The surface this binder covers is a patchwork of loops and helix edges, with exposed backbone, a few acidic side chains and some hydrophobic ones. It belongs to a ryanodine receptor Ryr domain-containing protein from Maricaulaceae, and the binder is a nanobody. Nothing here has been tested at the bench: the structures and all effects on binding are predictions.

Target sequence: MRGQKIWRRSKLTEPGIDQNRLLLIAHVCHEAMRAYRAALGEDELPPWDEAEPWQVESTLAAVRFRMAHPDAPPGVQHEQWMEEKRASGWRHGAVRDNARKMHPMMMPFNDLPDTEKRKDVLIQKVVDAFLEDV

Starting nanobody: QVQLVESGGGLVQAGGSLRLSCAASGRTSEITRMGWFRQAPGKERDIVAAIYDKDDFKYYADSVKGRFTISRDNAKNTVYLQMNSLKPEDTAVYYCNAKVLLRNTLKLRSSWGQGTQVTVSS

Structure prediction before any mutation:
């Protein structure tokens, strides 16, 4: 996850939005990611109620981005994230190093490992399911 | 809710240009994205370009990147597609689409225009 702030009703950035439903969507996204990472054998994420503030904020940012970019191809968020990071001096590095501003996922979306691409797609599909009438 | 009217289609020689317009009316303040799609005979409807309200982000299909430009005029609630260096394979019915986010329920809805024919002769 790529953010560090807790979102609460007192920090509304989009007037008129249902904050409780937004938090519900983020909660489901987090638990879906937790389950997917467990299925992959990756490090365990904490349950939503125990998530670190940056994890909550990162998930909310991803949800808000997808809400603002309906039907966008799956790599759009990743490419914009890279553009922002590159503008801030970040470069590709095999191991994440915040002090040197190196990140292993600083590469084009289509070059990401399939498991990493699927993490973005997973969040997008969950958000889409909440936003679409059936 | 949202009504869309396309215009600007027609017949043009390869290498030529056309400019499509899509005028939106109704509850336009809830539009999150305007886009252009096209459908050639016997093919599925494919995205061509889109422009997003929040950040003015623009998306282009690979087949049109560098040749087509999407833009908008918010005062007129109108989105444009400038199509340059047209090729016969660009021949299709072009449809305008608006995606609306109902913020109180967080539901998306789509509105489609009637379509405008673009024919590129060799």

Residues are numbered sequentially along each chain, without an antibody numbering scheme. At the start, CDR1 and CDR2 mainly face the target's H69–P73 loop, while CDR3 reaches from the region of I17 and R21 across to L131 and D133. Each round substitutes nanobody residues in the parent, meaning the best design so far.

Introduced into the parent, K107G produces a large predicted loss in binding. This CDR3 lysine lies against the target's D133 and hydrogen-bonds to the F130 backbone, although it sits near the like-charged R21. With glycine, no reliable complex emerges. Removing the side chain and loosening the loop may both contribute.

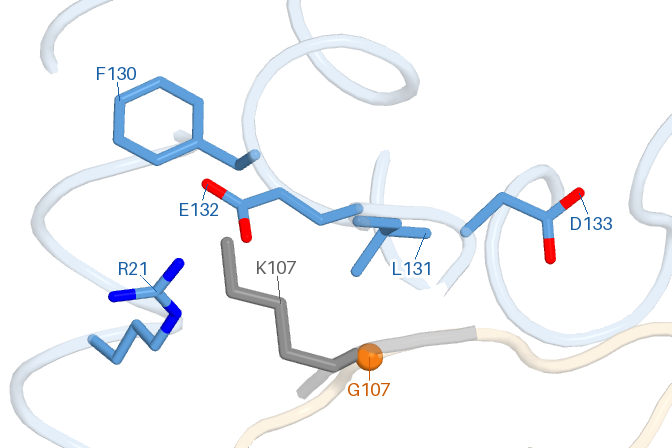
K107G near the target's R21, F130 and D133, with the old side chain in gray, the new one in orange and target residues in blue. These views use one predicted model apiece and draw its polar contacts as dashes; a bond that most other predictions lack is treated as absent in the text.

Carrying L106T+L108R, the binder is predicted to interact far more weakly than the parent. In CDR3, T106 keeps the target's I17, reaches L131 and hydrogen-bonds to R21, but R108 gives up the leucine's contact with P70 and its backbone bond to L131. The binder also moves. Polar groups may suit this greasy area poorly, though the two effects cannot be separated.

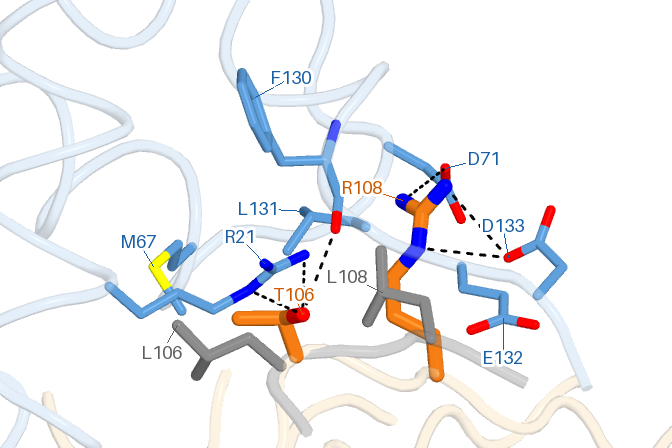
L106T+L108R with the target's R21, M67 and L131.

Once R103Y is made, the binder is expected to grip more tightly than the parent. This CDR3 position trades a hydrogen bond to the target's P15 backbone for a ring resting on M67, and keeps I17. As the binder resettles, its T32, L101 and L106 find the target's A68, M67 and L131, respectively. The added nonpolar contact plausibly outweighs the lost hydrogen bonds in this setting. R103Y joins the parent.

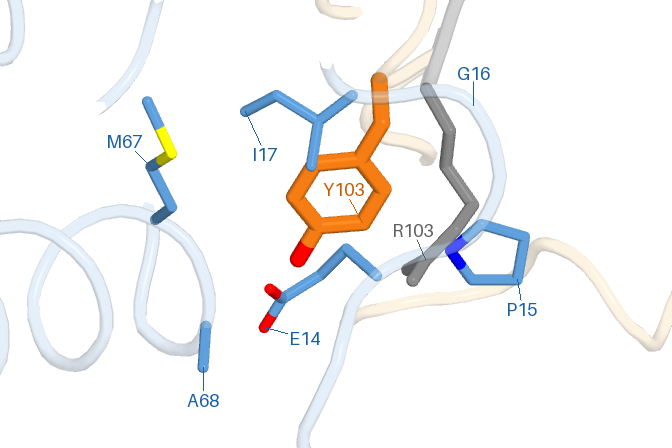
R103Y with the target's P15, I17 and M67.

The Y52F variant seems, in the model, to bind far less strongly than the parent. The CDR2 ring still meets the target's H69 and P70, but the hydrogen bonds to the P70 and A72 backbone disappear and the binder slides. Since only a hydroxyl is removed, those bonds look like an anchor.

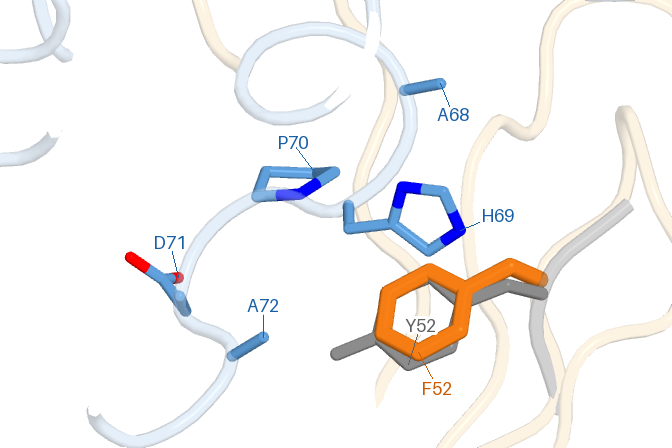
Y52F beside the target's H69, P70 and A72.

K54G brings a large computed loss in binding. In the parent, this CDR2 lysine leans on the target's A68; without it, the model cannot place the binder with any certainty. One contact hardly explains so much, and glycine's flexibility may play a part.

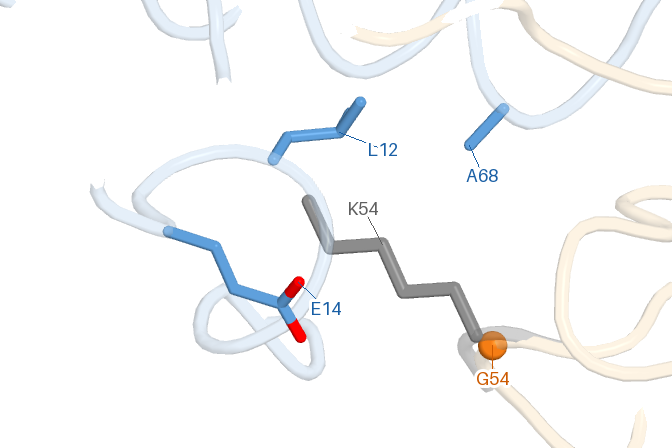
K54G near the target's L12, E14 and A68.

With N104Y, the predicted interaction is much weaker than the parent's. The CDR3 asparagine nestles against the target's G16, whereas tyrosine only grazes D18. The binder is displaced and its Y103 loses I17, suggesting that a bulky ring fits poorly here.

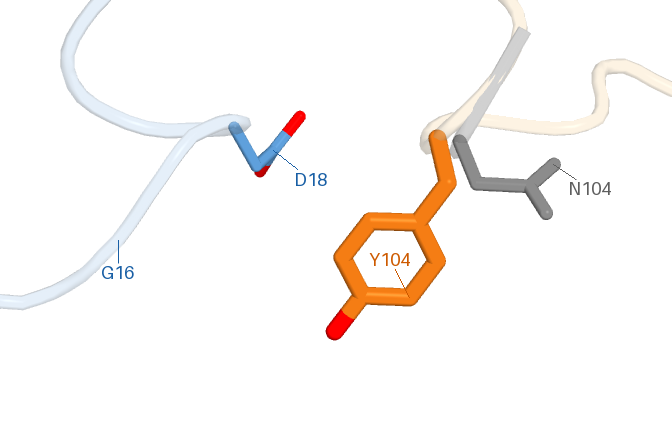
N104Y with the target's G16 and D18.

After K54R, the modelled grip is far looser than the parent's. Arginine keeps the target's A68, reaches K11 and forms a salt bridge with E14. However, the binder repositions, gaining some CDR3 contacts but losing the three that its T32, Y103 and L106 make with the target's A68, M67 and L131. Together with K54G, this suggests that lysine's particular size and shape matter.

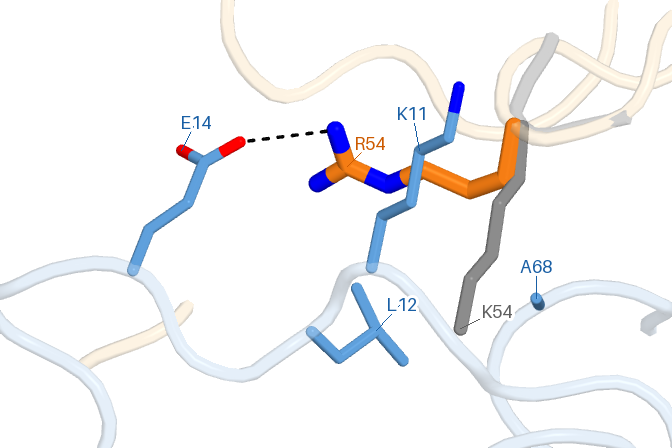
K54R with the target's K11, E14 and A68.

Y52S appears to bind much less strongly than the parent in the prediction, and no dependable arrangement is found. Serine has a hydroxyl, but is probably too short to reach the target's P70 and A72 backbone or cover H69. The position seems to need both ring and hydroxyl.

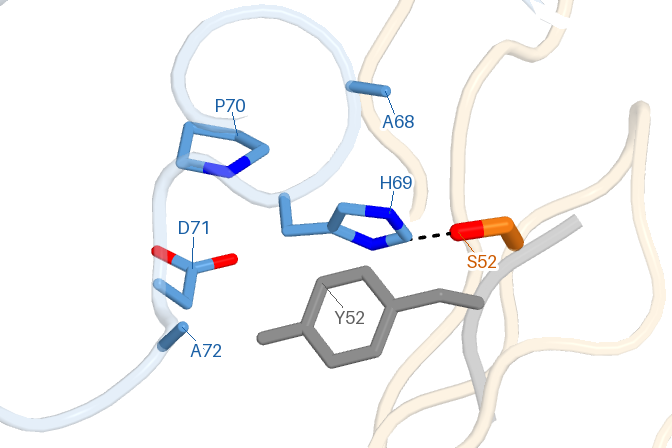
Y52S beside the target's H69, P70 and A72.

Placed in the parent, L108W produces a predicted gain in binding. Leucine touches the target's P70, L131 and D133. Tryptophan keeps the first two, spreads over R66, M67, D128 and E132, and hydrogen-bonds to the M67 backbone, while nearby CDR3 contacts rearrange. The indole likely suits this site because it offers both a broad nonpolar face and a hydrogen-bond donor. L108W is carried forward alongside R103Y.

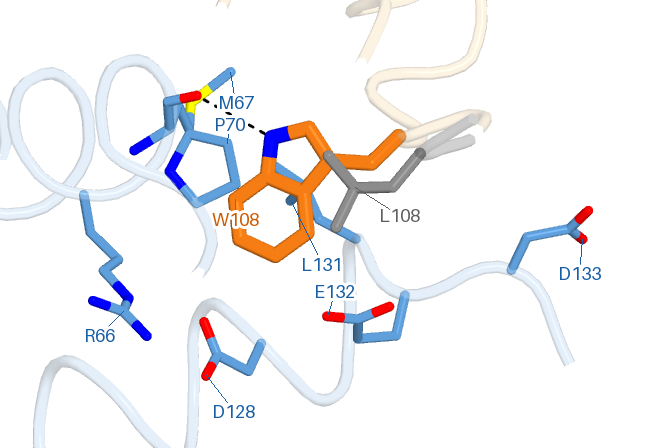
L108W among the target's R66, M67, P70, D128 and L131.

Carrying Y103R, the binder forms a weaker computed interaction than the parent. Tyrosine now lies along the target's K11, G16 and I17, with a backbone bond to D18. The restored arginine only brushes G16, so the loss probably reflects its poor seating in this variant.

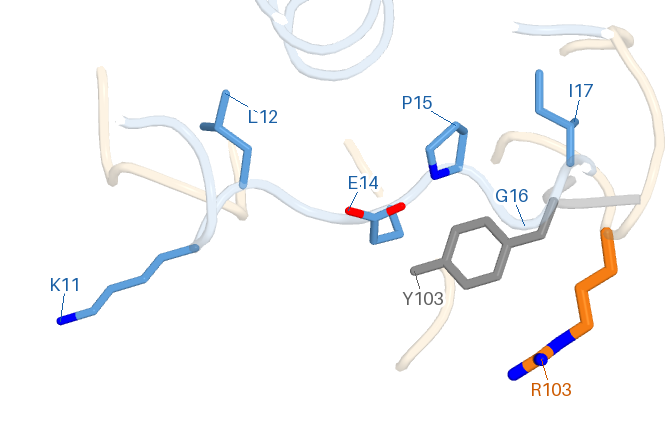
Y103R with the target's K11, G16 and I17.

Once T28N+W108V is made, the binder is expected to hold on far more loosely. In CDR1, position 28 loses a faint contact with the target's I6 and W7. Valine at 108 retains L131 and makes backbone bonds to E132 and V134, but surrenders the rest of tryptophan's footprint. That is the likelier cause, although neither substitution is tested alone.

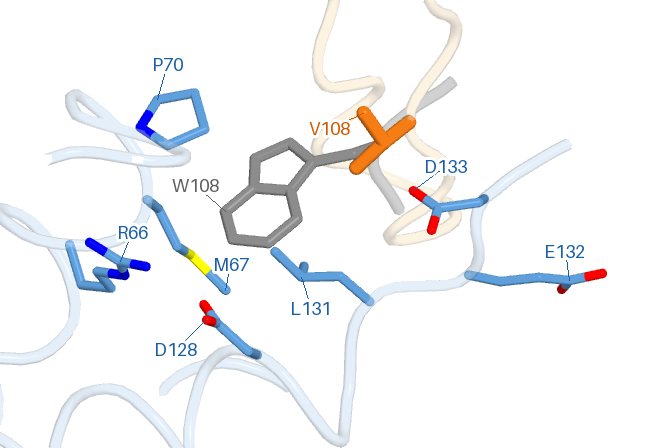
W108V with the target's R66, M67, P70 and L131.

The D55T variant looks, by prediction, to bind less strongly than the parent. This CDR2 aspartate hydrogen-bonds to the target's H69 and Q80. Threonine makes no lasting contact, and the neighboring K54 lets go of the target's A68. A small polar group apparently cannot stand in for the carboxylate.

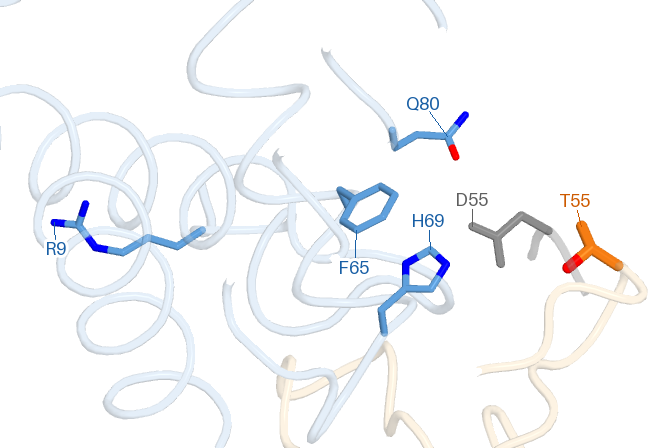
D55T near the target's H69 and Q80.

R33W+K99R produces a large modelled loss in binding. In CDR3, R99 preserves lysine's salt bridges with the target's D71 and E132. In CDR1, W33 rests on P70 and D71 but forfeits arginine's salt bridge to D71. The binder's T32 also loses its contacts, and Y52 drops a hydrogen bond. Crowding an acid with a neutral ring is a plausible cost, but the blame cannot be assigned to either substitution.

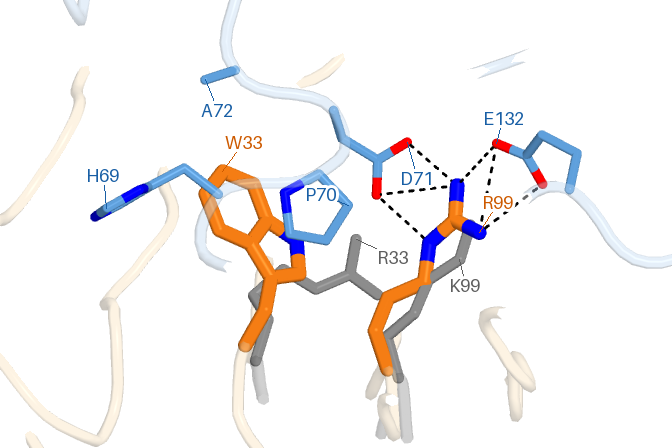
R33W+K99R with the target's P70, D71 and E132.

With D55H, the predicted interaction is weaker than the parent's. Like threonine, histidine fails to keep the bonds to the target's H69 and Q80, and the binder's K54 again leaves A68. Aspartate's charge and geometry seem the better match.

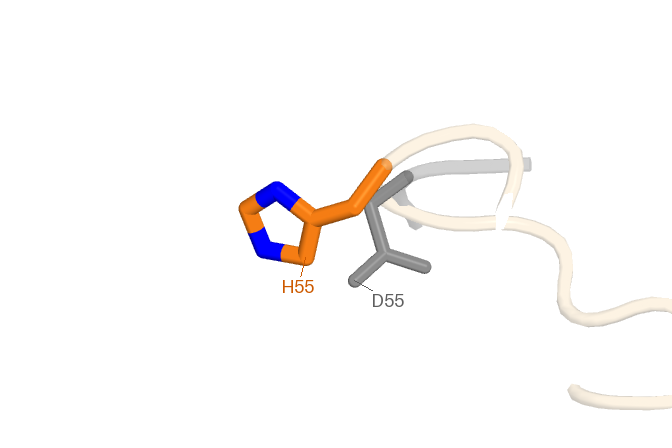
D55H, with the old binder laid onto the new pose and no target residue close enough to draw.

After D53V, the binder is expected to grip about as tightly as the parent. The CDR2 aspartate touches the target's W7 and valine has no consistent partner, so that contact probably contributes little. The parent is unchanged.

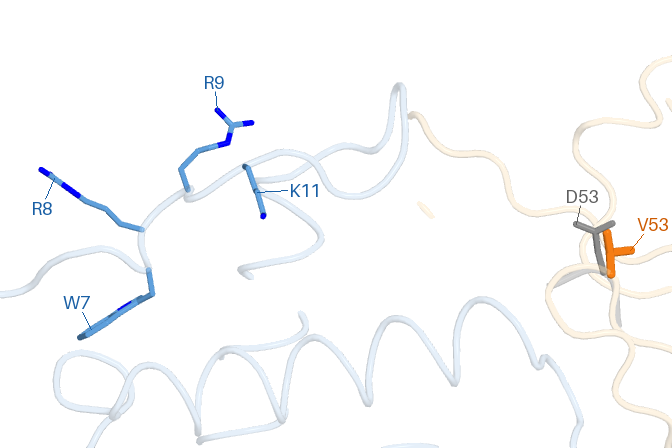
D53V near the target's W7, R8 and R9.

In the model, D53Y+L101F seems to bind less strongly than the parent. Y53 loses the target's W7, and F101 in CDR3 keeps M67 but loses L12. The binder shifts, costing its Y52 the bond to A72 and its D55 the bond to Q80. Either new ring could be responsible.

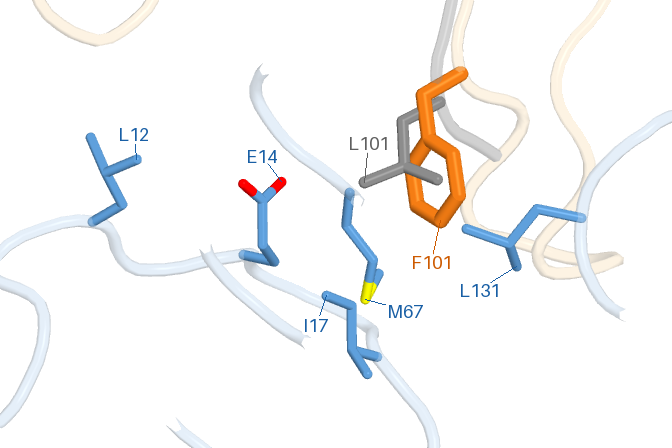
L101F with the target's L12 and M67.

Introduced together, Y103R+T105I produces a predicted gain in binding. This time R103 forms a salt bridge with the target's E14, bonds to the P15 backbone and keeps both I17 and the backbone link to D18. The binder's N104 and T32 gain hydrogen bonds to the backbone of G16 and A68, respectively.

Because Y103R alone weakens this same parent in the model, T105I makes the difference. Yet I105 shows only the backbone bond to the target's R21 that threonine already has. It may help shape CDR3 so that arginine can seat, but its own contacts do not show how. Both substitutions are kept.

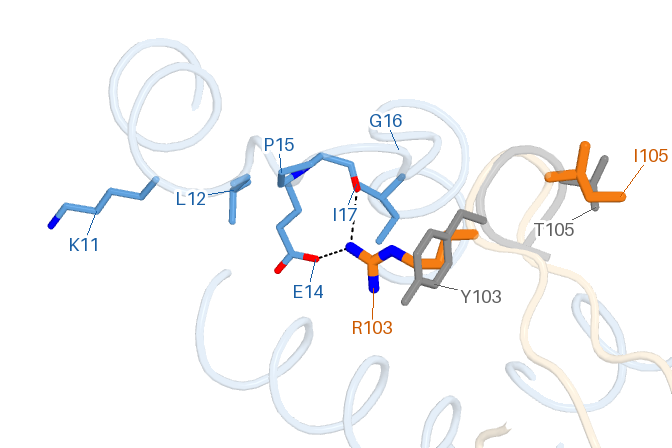
Y103R+T105I with the target's E14, P15, G16 and I17.

Carrying L106F+R109Y, the binder forms a weaker predicted interaction than the parent. F106 adds the target's D18, I25 and L131 to leucine's contacts, but Y109, further along CDR3, loses the salt bridge with D133. The binder moves, and its R103 and N104 lose their links to E14, D18 and G16. The wider contact at 106 seemingly does not offset these losses, whichever substitution causes them.

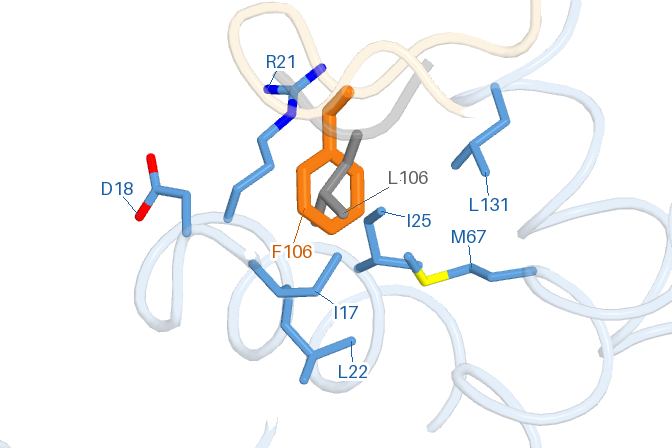
L106F among the target's I17, R21, L22, I25 and L131.

The best design overall is the starting nanobody with T105I+L108W, position 103 having returned to arginine. It is predicted to bind far better than the start, with a well-defined modelled interface.

Final sequence: QVQLVESGGGLVQAGGSLRLSCAASGRTSEITRMGWFRQAPGKERDIVAAIYDKDDFKYYADSVKGRFTISRDNAKNTVYLQMNSLKPEDTAVYYCNAKVLLRNILKWRSSWGQGTQVTVSS

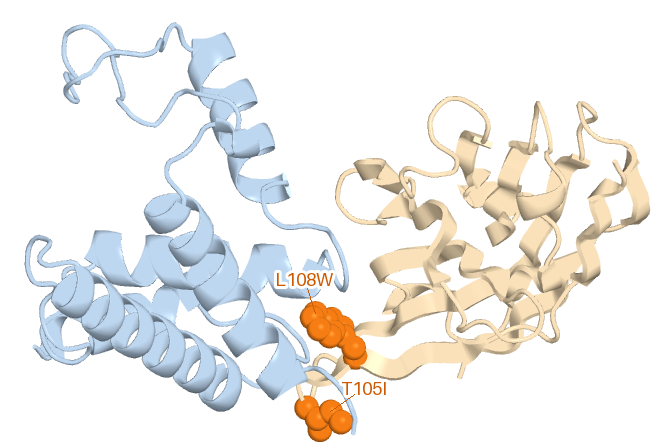
The final complex, with the target in pale blue, the binder in pale orange and side chains that differ from the start as orange spheres.

For this target, the predictions favor a firm hold on the H69–P73 loop. The binder's Y52 supplies both a ring and a hydroxyl, D55 bonds to the target's H69 and Q80, and K54 fares better than glycine or arginine. The binder's R33, K99 and R109 meet the acidic D71, E132 and D133, though none is varied alone.

In CDR3, the predictions favor tryptophan at 108, lying across the target's M67, P70 and L131, with leucine at 106, lysine at 107 and a compact asparagine at 104. Position 103 depends on its neighbor: tyrosine is preferred with T105, but arginine with I105 does better still. Position 53 tolerates valine. The changes to avoid, as modelled, are glycine at 54 or 107, extra bulk at 104, and substitutions that gain local contacts while pulling the binder off its existing anchors.